Minibinder mutations against Death on curing protein

The target is the bacterial Death on curing protein.

Target sequence: MSESSFDGQYLHKTIPAMAAAYAYHLCQNHPFIDGNKRAALASSLVFLDINGYEFNCKDEILYKKIMAVAKGETRKEELIKFYEKYSRTKNRG

Starting minibinder sequence: PKLNISLEEFQKKVKEQFKKLTKIFKRYAKDDEEDEDEEEEEEDEEQFEKQVKKAAEIFYKLLQDHPQ

Predicted starting complex, target first:
């Protein structure tokens, strides 16, 4: 039997949700200097791009969300919703 | 999810993306500090580069470890 049988919870369902979750994880578990949050965000955006998603968010909105993350005001689920809202597939389906 | 690029390529892309984000952050993040015109200490890009590469590596490895 696989070992994934746990918790009744699911892995993250979408590529944007994965990107957000891992970015959040890096921000929480690696107490580097301030640039760490930017590095985590940058990594997640590149991940979206190589998986066929573009992230389109106005600079001011992006800055405000990241500041909220840096201040501890954004929960993981909120960041996930943010990524899902502003990520779109590059193809026209 | 796909990681159709090598770790080195991923790290390079992340460095480029980090630089873009840094420009955005500098533009909006100084609203609390007055609009100083001095040449702030020039960041040691080599130091930031190491941090960026490490963060990208951690991210990449987490993705390779896709849950089974």
């Amino acid at each position: 039997m696989s070992e994934s049988s746990f918790d009744g919870q699911y892995l993250h369902k979408t590529i944007p949700a994965m990107a957000a979750a891992y970015a959040y994880h890096l921000c929480q578990n690696h107490p580097f200097i301030d640039g760490n949050k930017r590095a985590a965000l940058a990594s997640s955006l590149v991940f979206l791009d190589i998986n066929g998603y573009e992230f389109n968010c106005k600079d001011e909105i992006l800055y405000k969300k990241i500041m909220a993350v840096a201040k501890g005001e954004t929960r993981k689920e909120e960041l996930i919703k943010f990524y899902e809202k502003y990520s779109r597939t590059k193809n026209r389906g | 999810p796909k990681l159709n690029i090598s770790l080195e390529e991923f790290q390079k892309k992340v460095k480029e993306q980090f630089k873009k984000l840094t420009k955005i952050f500098k533009r909006y993040a100084k609203d609390d500090e007055e609009d100083e015109d001095e040449e702030e200490e020039e960041e040691d890009e080599e130091q930031f580069e190491k941090q960026v590469k490490k963060a990208a590596e951690i991210f990449y490895k987490l993705l390779q470890d896709h849950p089974q």

All structures and effects on binding described here are computer predictions, not measurements.

The first design makes the mutation E40L in the binder's second helix, where Glu40 has no lasting contact with the target. It performs on a par with the starting sequence in silico, so that sequence remains the baseline. Leu40 only grazes target Arg38, probably burying too little surface to matter.

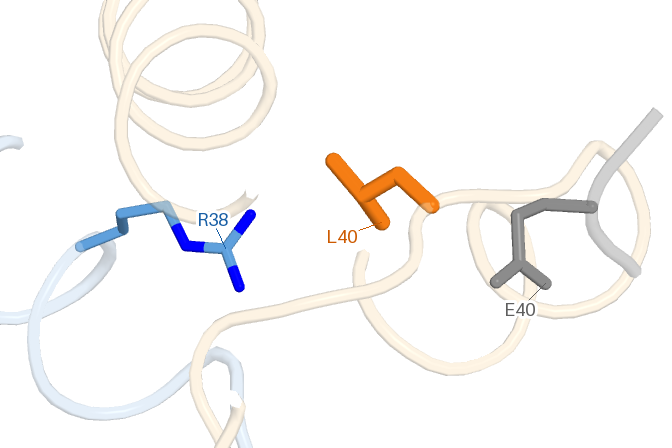
E40L near target Arg38, with the old binder overlaid on the new pose, the old side chain in gray, the new one in orange and the target residue in blue. Here and below, any dashes link polar atoms that lie close in one sampled model; the description keeps to bonds found in a majority of the models.

Q17M and F18H change the first helix together. Binder Gln17 lies against target Ala42, Leu45 and Val46, and binder Phe18 against Gly35, Arg38 and Ala39. The pair is expected to be neutral and is not kept. Met17 has the same partners as the glutamine, while His18 retains Arg38 and Ala39 but loses Gly35. Similar side-chain sizes may preserve the fit, though opposing effects could also cancel.

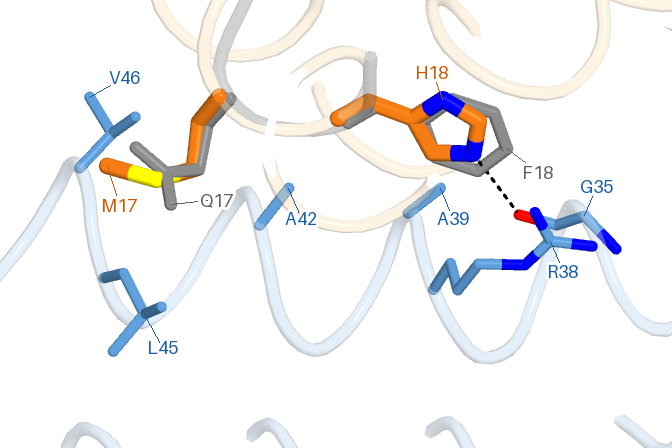
Q17M and F18H with target Gly35, Arg38, Ala39, Ala42, Leu45 and Val46.

In the second helix, I58Q replaces an isoleucine that rests on target Leu26 and His30. The design ties with the baseline in silico and is set aside. Gln58 gives up that packing and merely brushes target Tyr22, while binder Phe25 picks up target Ile33. The isoleucine's contacts may therefore be worth little.

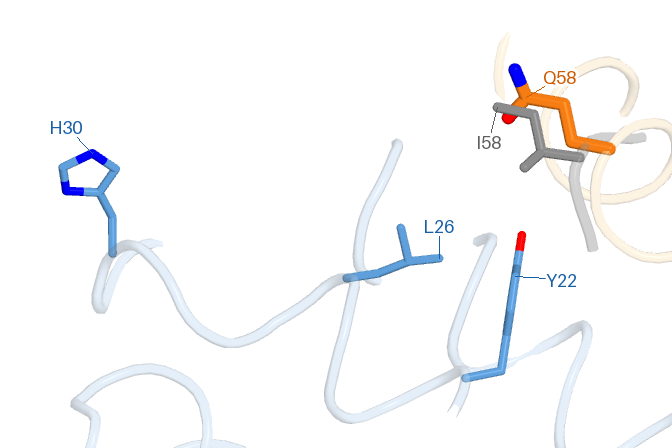
I58Q with target Tyr22, Leu26 and His30.

The next design combines P1N and L63V. Pro1, at the binder's N terminus, touches target Ile15, Met18 and Phe47, and Leu63, in its second helix, touches target Tyr22 and Phe47. This design outperforms the baseline in silico and takes its place. Val63 keeps the same aromatic partners, whereas Asn1 only skims target Asn51. Elsewhere, binder Leu3 gains target Phe47 and binder Leu62 gains target His25. A smaller hydrophobic residue and a freer terminus may let their neighbors settle closer, but neither mutation can be credited alone.

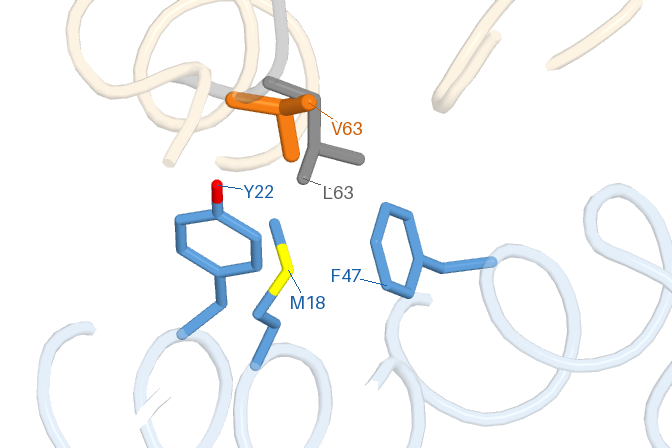
L63V with target Met18, Tyr22 and Phe47.

On this baseline, I58E puts an acid where the binder's isoleucine meets target Leu26 and His30. It is expected neither to help nor to hurt, and Ile58 stays. Glu58 lies against target His30 and hydrogen-bonds to it, binder Leu62 reaches target Leu26, and binder Gln51 loses target Ile33. The new bond may only repay the cost of taking a carboxylate partly out of water.

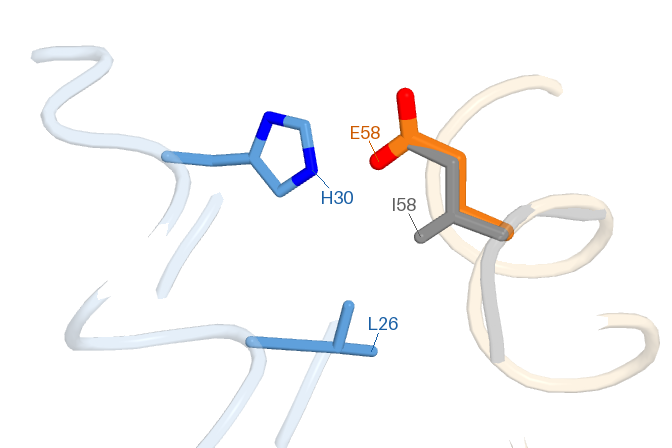
I58E beside target Leu26 and His30.

V52A trims a second-helix valine that lightly touches target Ala39. The design comes out level with the baseline in silico and is dropped. Ala52 makes the same glancing contact, suggesting that the valine's extra bulk contributes little.

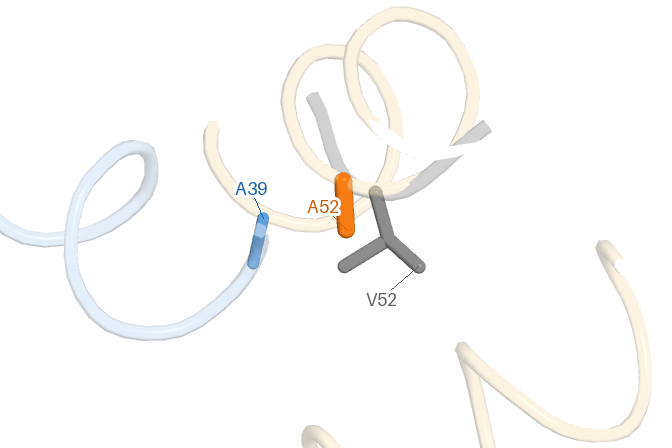
V52A opposite target Ala39.

F25H alters the binder's first helix, where Phe25 sits against target Arg38, Tyr63 and Ile66. The mutation is expected to help, and it joins P1N and L63V in the baseline. Binder His25 loses Ile66 but still packs with Arg38 and Tyr63, and it adds a hydrogen bond to Arg38. Binder Leu21 now reaches target Leu45 and Ile66, and binder Ile24 reaches target Tyr63, although binder Leu3 leaves target Phe47. Histidine plausibly suits this partly polar patch because it keeps a flat ring while offering the arginine a hydrogen-bond acceptor.

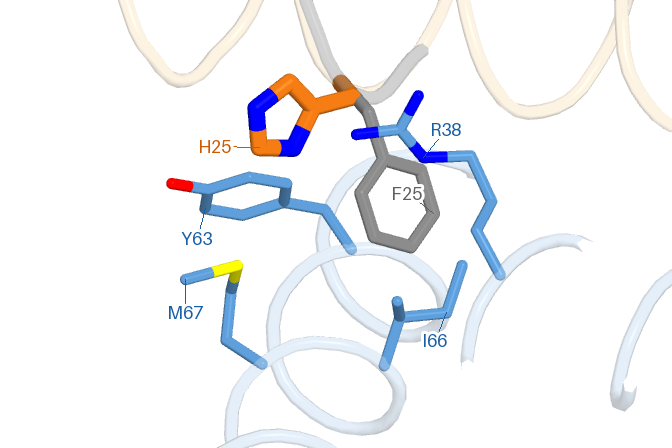
F25H among target Arg38, Tyr63, Ile66 and Met67.

I58L moves the branch point of the binder side chain facing target Leu26 and His30. In silico it matches the baseline, which stands. Leu58 holds the same partners, while binder Leu62 loses target Leu26. The exact shape at position 58 appears unimportant.

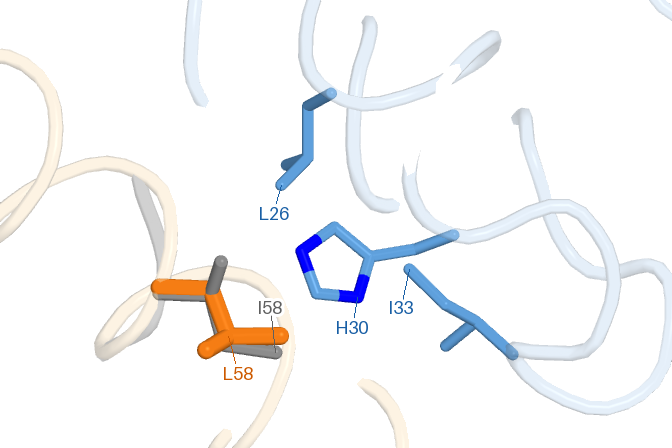
I58L with target Leu26, His30 and Ile33.

Late in the second helix, L62P replaces a leucine that contacts target Tyr22, His25 and Leu26. The design underperforms the baseline by a wide margin in silico and is discarded. Pro62 makes no stable contact, and the binder shifts on the target. Binder Lys2 loses its packing with target Ile15 and Phe47 and its backbone hydrogen bond to Asn51. New contacts from binder Leu3, Phe48 and Ile58 to target Ile50, Ala39 and Tyr22, respectively, do not compensate. Proline removes the leucine's reach and lacks the backbone amide hydrogen a helix needs, so both lost packing and distortion probably contribute.

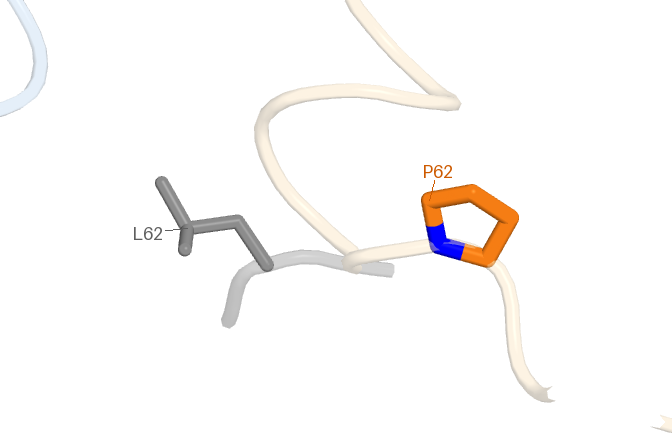
L62P, with the old binder overlaid on the new pose.

T22I is then paired with E40L. In the binder's first helix, Thr22 hydrogen-bonds to target Arg38, while binder Glu40 has no steady partner. No real change in binding is expected, and neither mutation is retained. Ile22 trades the hydrogen bond for packing against Arg38, Leu40 stays unengaged, and binder Leu21 loses target Leu45. Nonpolar contact with the arginine may roughly replace the polar one.

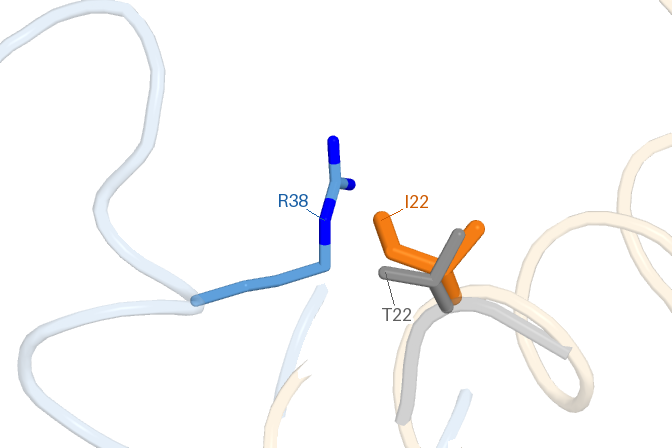
T22I beside target Arg38.

A29G removes a first-helix methyl group that just reaches target Tyr63. The design is even with the baseline in silico, so alanine remains. Gly29 is also in faint contact with the tyrosine, which suggests the methyl adds little.

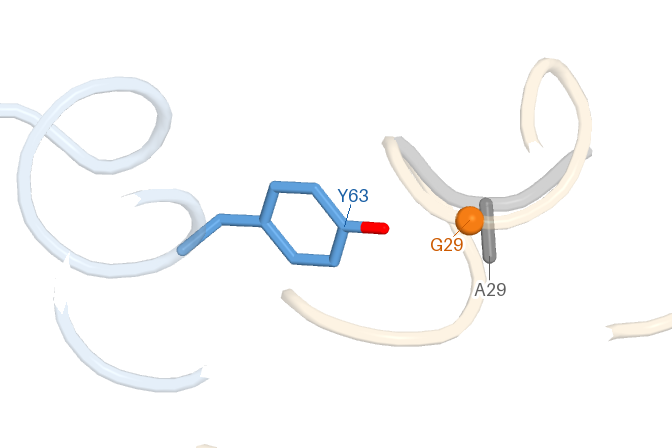
A29G near target Tyr63.

E40L is tried alone on the current baseline, where binder Glu40 still has no persistent contact. Its expected effect is negligible, and it is left out. Leu40 finds no partner either, probably because it lies outside the interface. Binder Leu3 regains target Phe47, while binder Lys2 and Leu62 lose packing with target Asn51 and Leu26, respectively, changes with no evident link to the mutation.

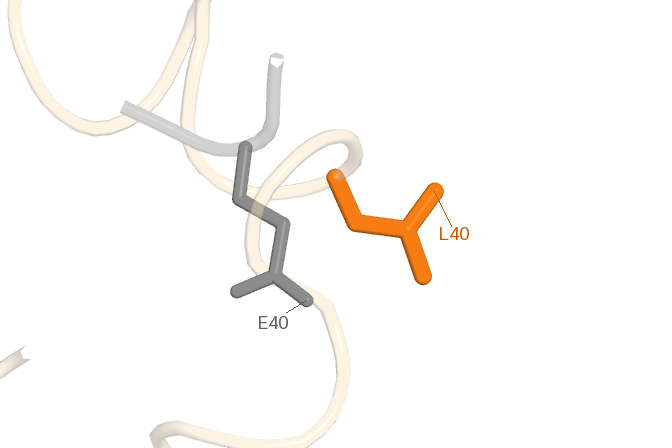
E40L, with the old binder superimposed on the new pose.

A29H places a ring where the binder's alanine grazes target Tyr63. It performs much like the baseline in silico and is not adopted. His29 packs against Tyr63 and hydrogen-bonds to it, but binder His25 loses its contact with that tyrosine. One interaction seems to have been exchanged for another.

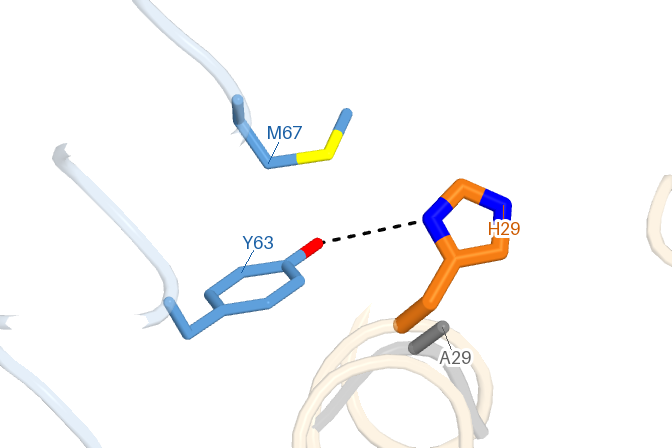
A29H with target Tyr63 and Met67.

I5P and P67F change the loops at opposite ends of the binder. Ile5 rests on target Ile50, and Pro67 lightly contacts target Met18 and Tyr22. Together the mutations are expected to hurt, and the baseline is unchanged. Pro5 keeps Ile50 and Phe67 reaches target Phe47, but binder Lys2 loses target Ile15 and Phe47 along with its backbone hydrogen bond to Asn51. The proline may constrain the N-terminal loop, or the phenylalanine may crowd it away from Phe47; this design cannot separate the two.

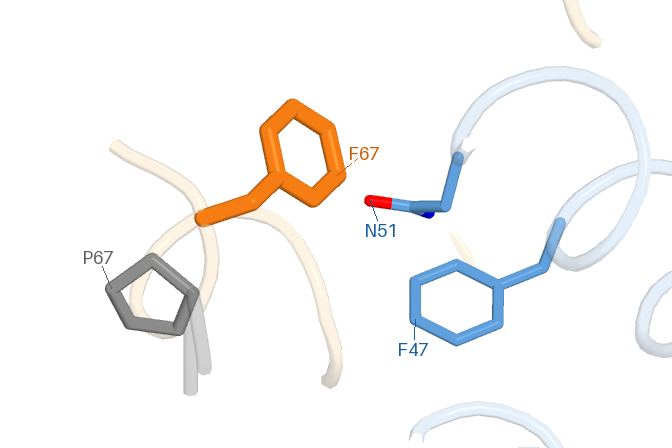
P67F near target Phe47 and Asn51, with the old binder overlaid on the new pose.

I58K brings a positive charge to the binder site next to target Leu26 and His30. The outcome in silico is a tie, and isoleucine is retained. Lys58 touches His30 but not Leu26, further evidence that this position is indifferent to charge, perhaps because it is partly exposed to water.

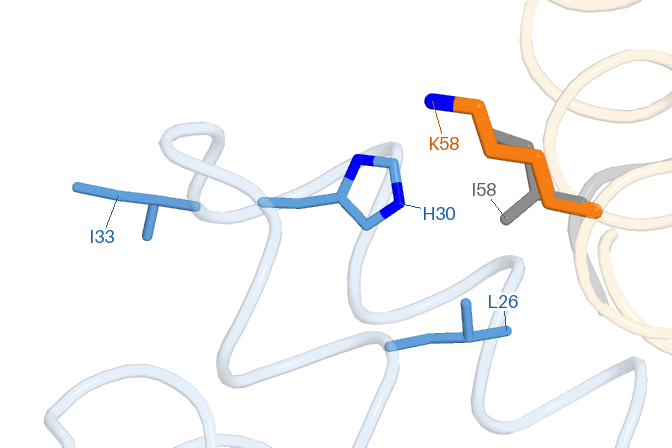
I58K with target Leu26, His30 and Ile33.

Q51L replaces a second-helix glutamine that in this baseline lies against target Asn36. It is expected to make little difference and is not carried forward. Leu51 keeps that contact, so the amide appears dispensable. Farther away, binder Asp32 gains a hydrogen bond to target Tyr63, and binder Arg27 loses a salt bridge to target Asp59.

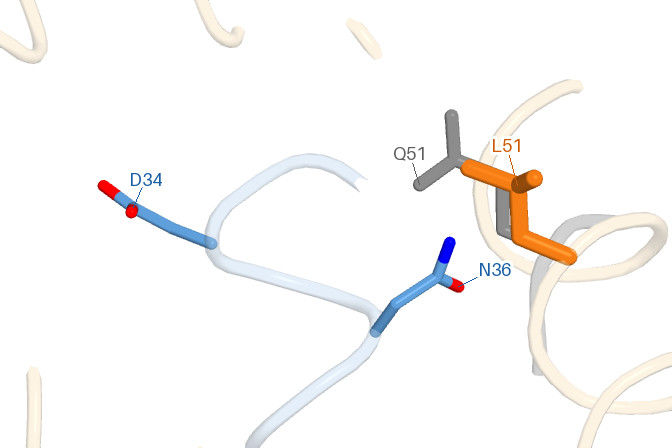
Q51L with target Asp34 and Asn36.

The best design overall carries P1N, F25H and L63V. It outperforms the starting binder in silico, and its interface is predicted with confidence.

Final sequence: NKLNISLEEFQKKVKEQFKKLTKIHKRYAKDDEEDEDEEEEEEDEEQFEKQVKKAAEIFYKLVQDHPQ

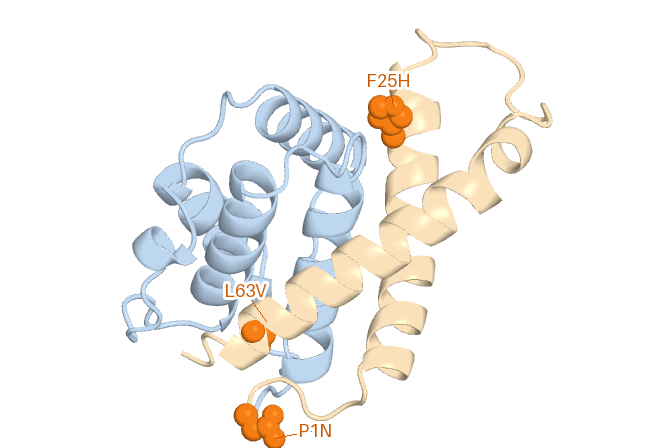
The final complex, with the target in pale blue, the binder in pale orange and the side chains that differ from the start as orange spheres.

The predictions favor a binder that lays hydrophobic side chains along the target helix running through Ala42, Val46 and Ile50. Binder Phe10, Val14 and Leu21 do this from the first helix, and Phe59 from the second, though their importance is inferred from contacts alone. At target Arg38 and Tyr63, histidine is preferred to phenylalanine at binder position 25, apparently as a ring that can also hydrogen-bond. Around target Tyr22 and Phe47, the favored arrangement is leucine at binder position 62 and valine at 63, the latter tested only alongside Asn1.

Binder positions 29, 40, 51, 52 and 58 tolerate the substitutions tried without predicted gain, as do 17, 18 and 22 in paired mutations, and an added hydrogen bond is not enough by itself. The predictions argue against proline at position 62 and against combining I5P with P67F. Both designs pull binder Lys2 off target Ile15 and Phe47 and break its backbone hydrogen bond to Asn51, so that N-terminal attachment looks worth preserving.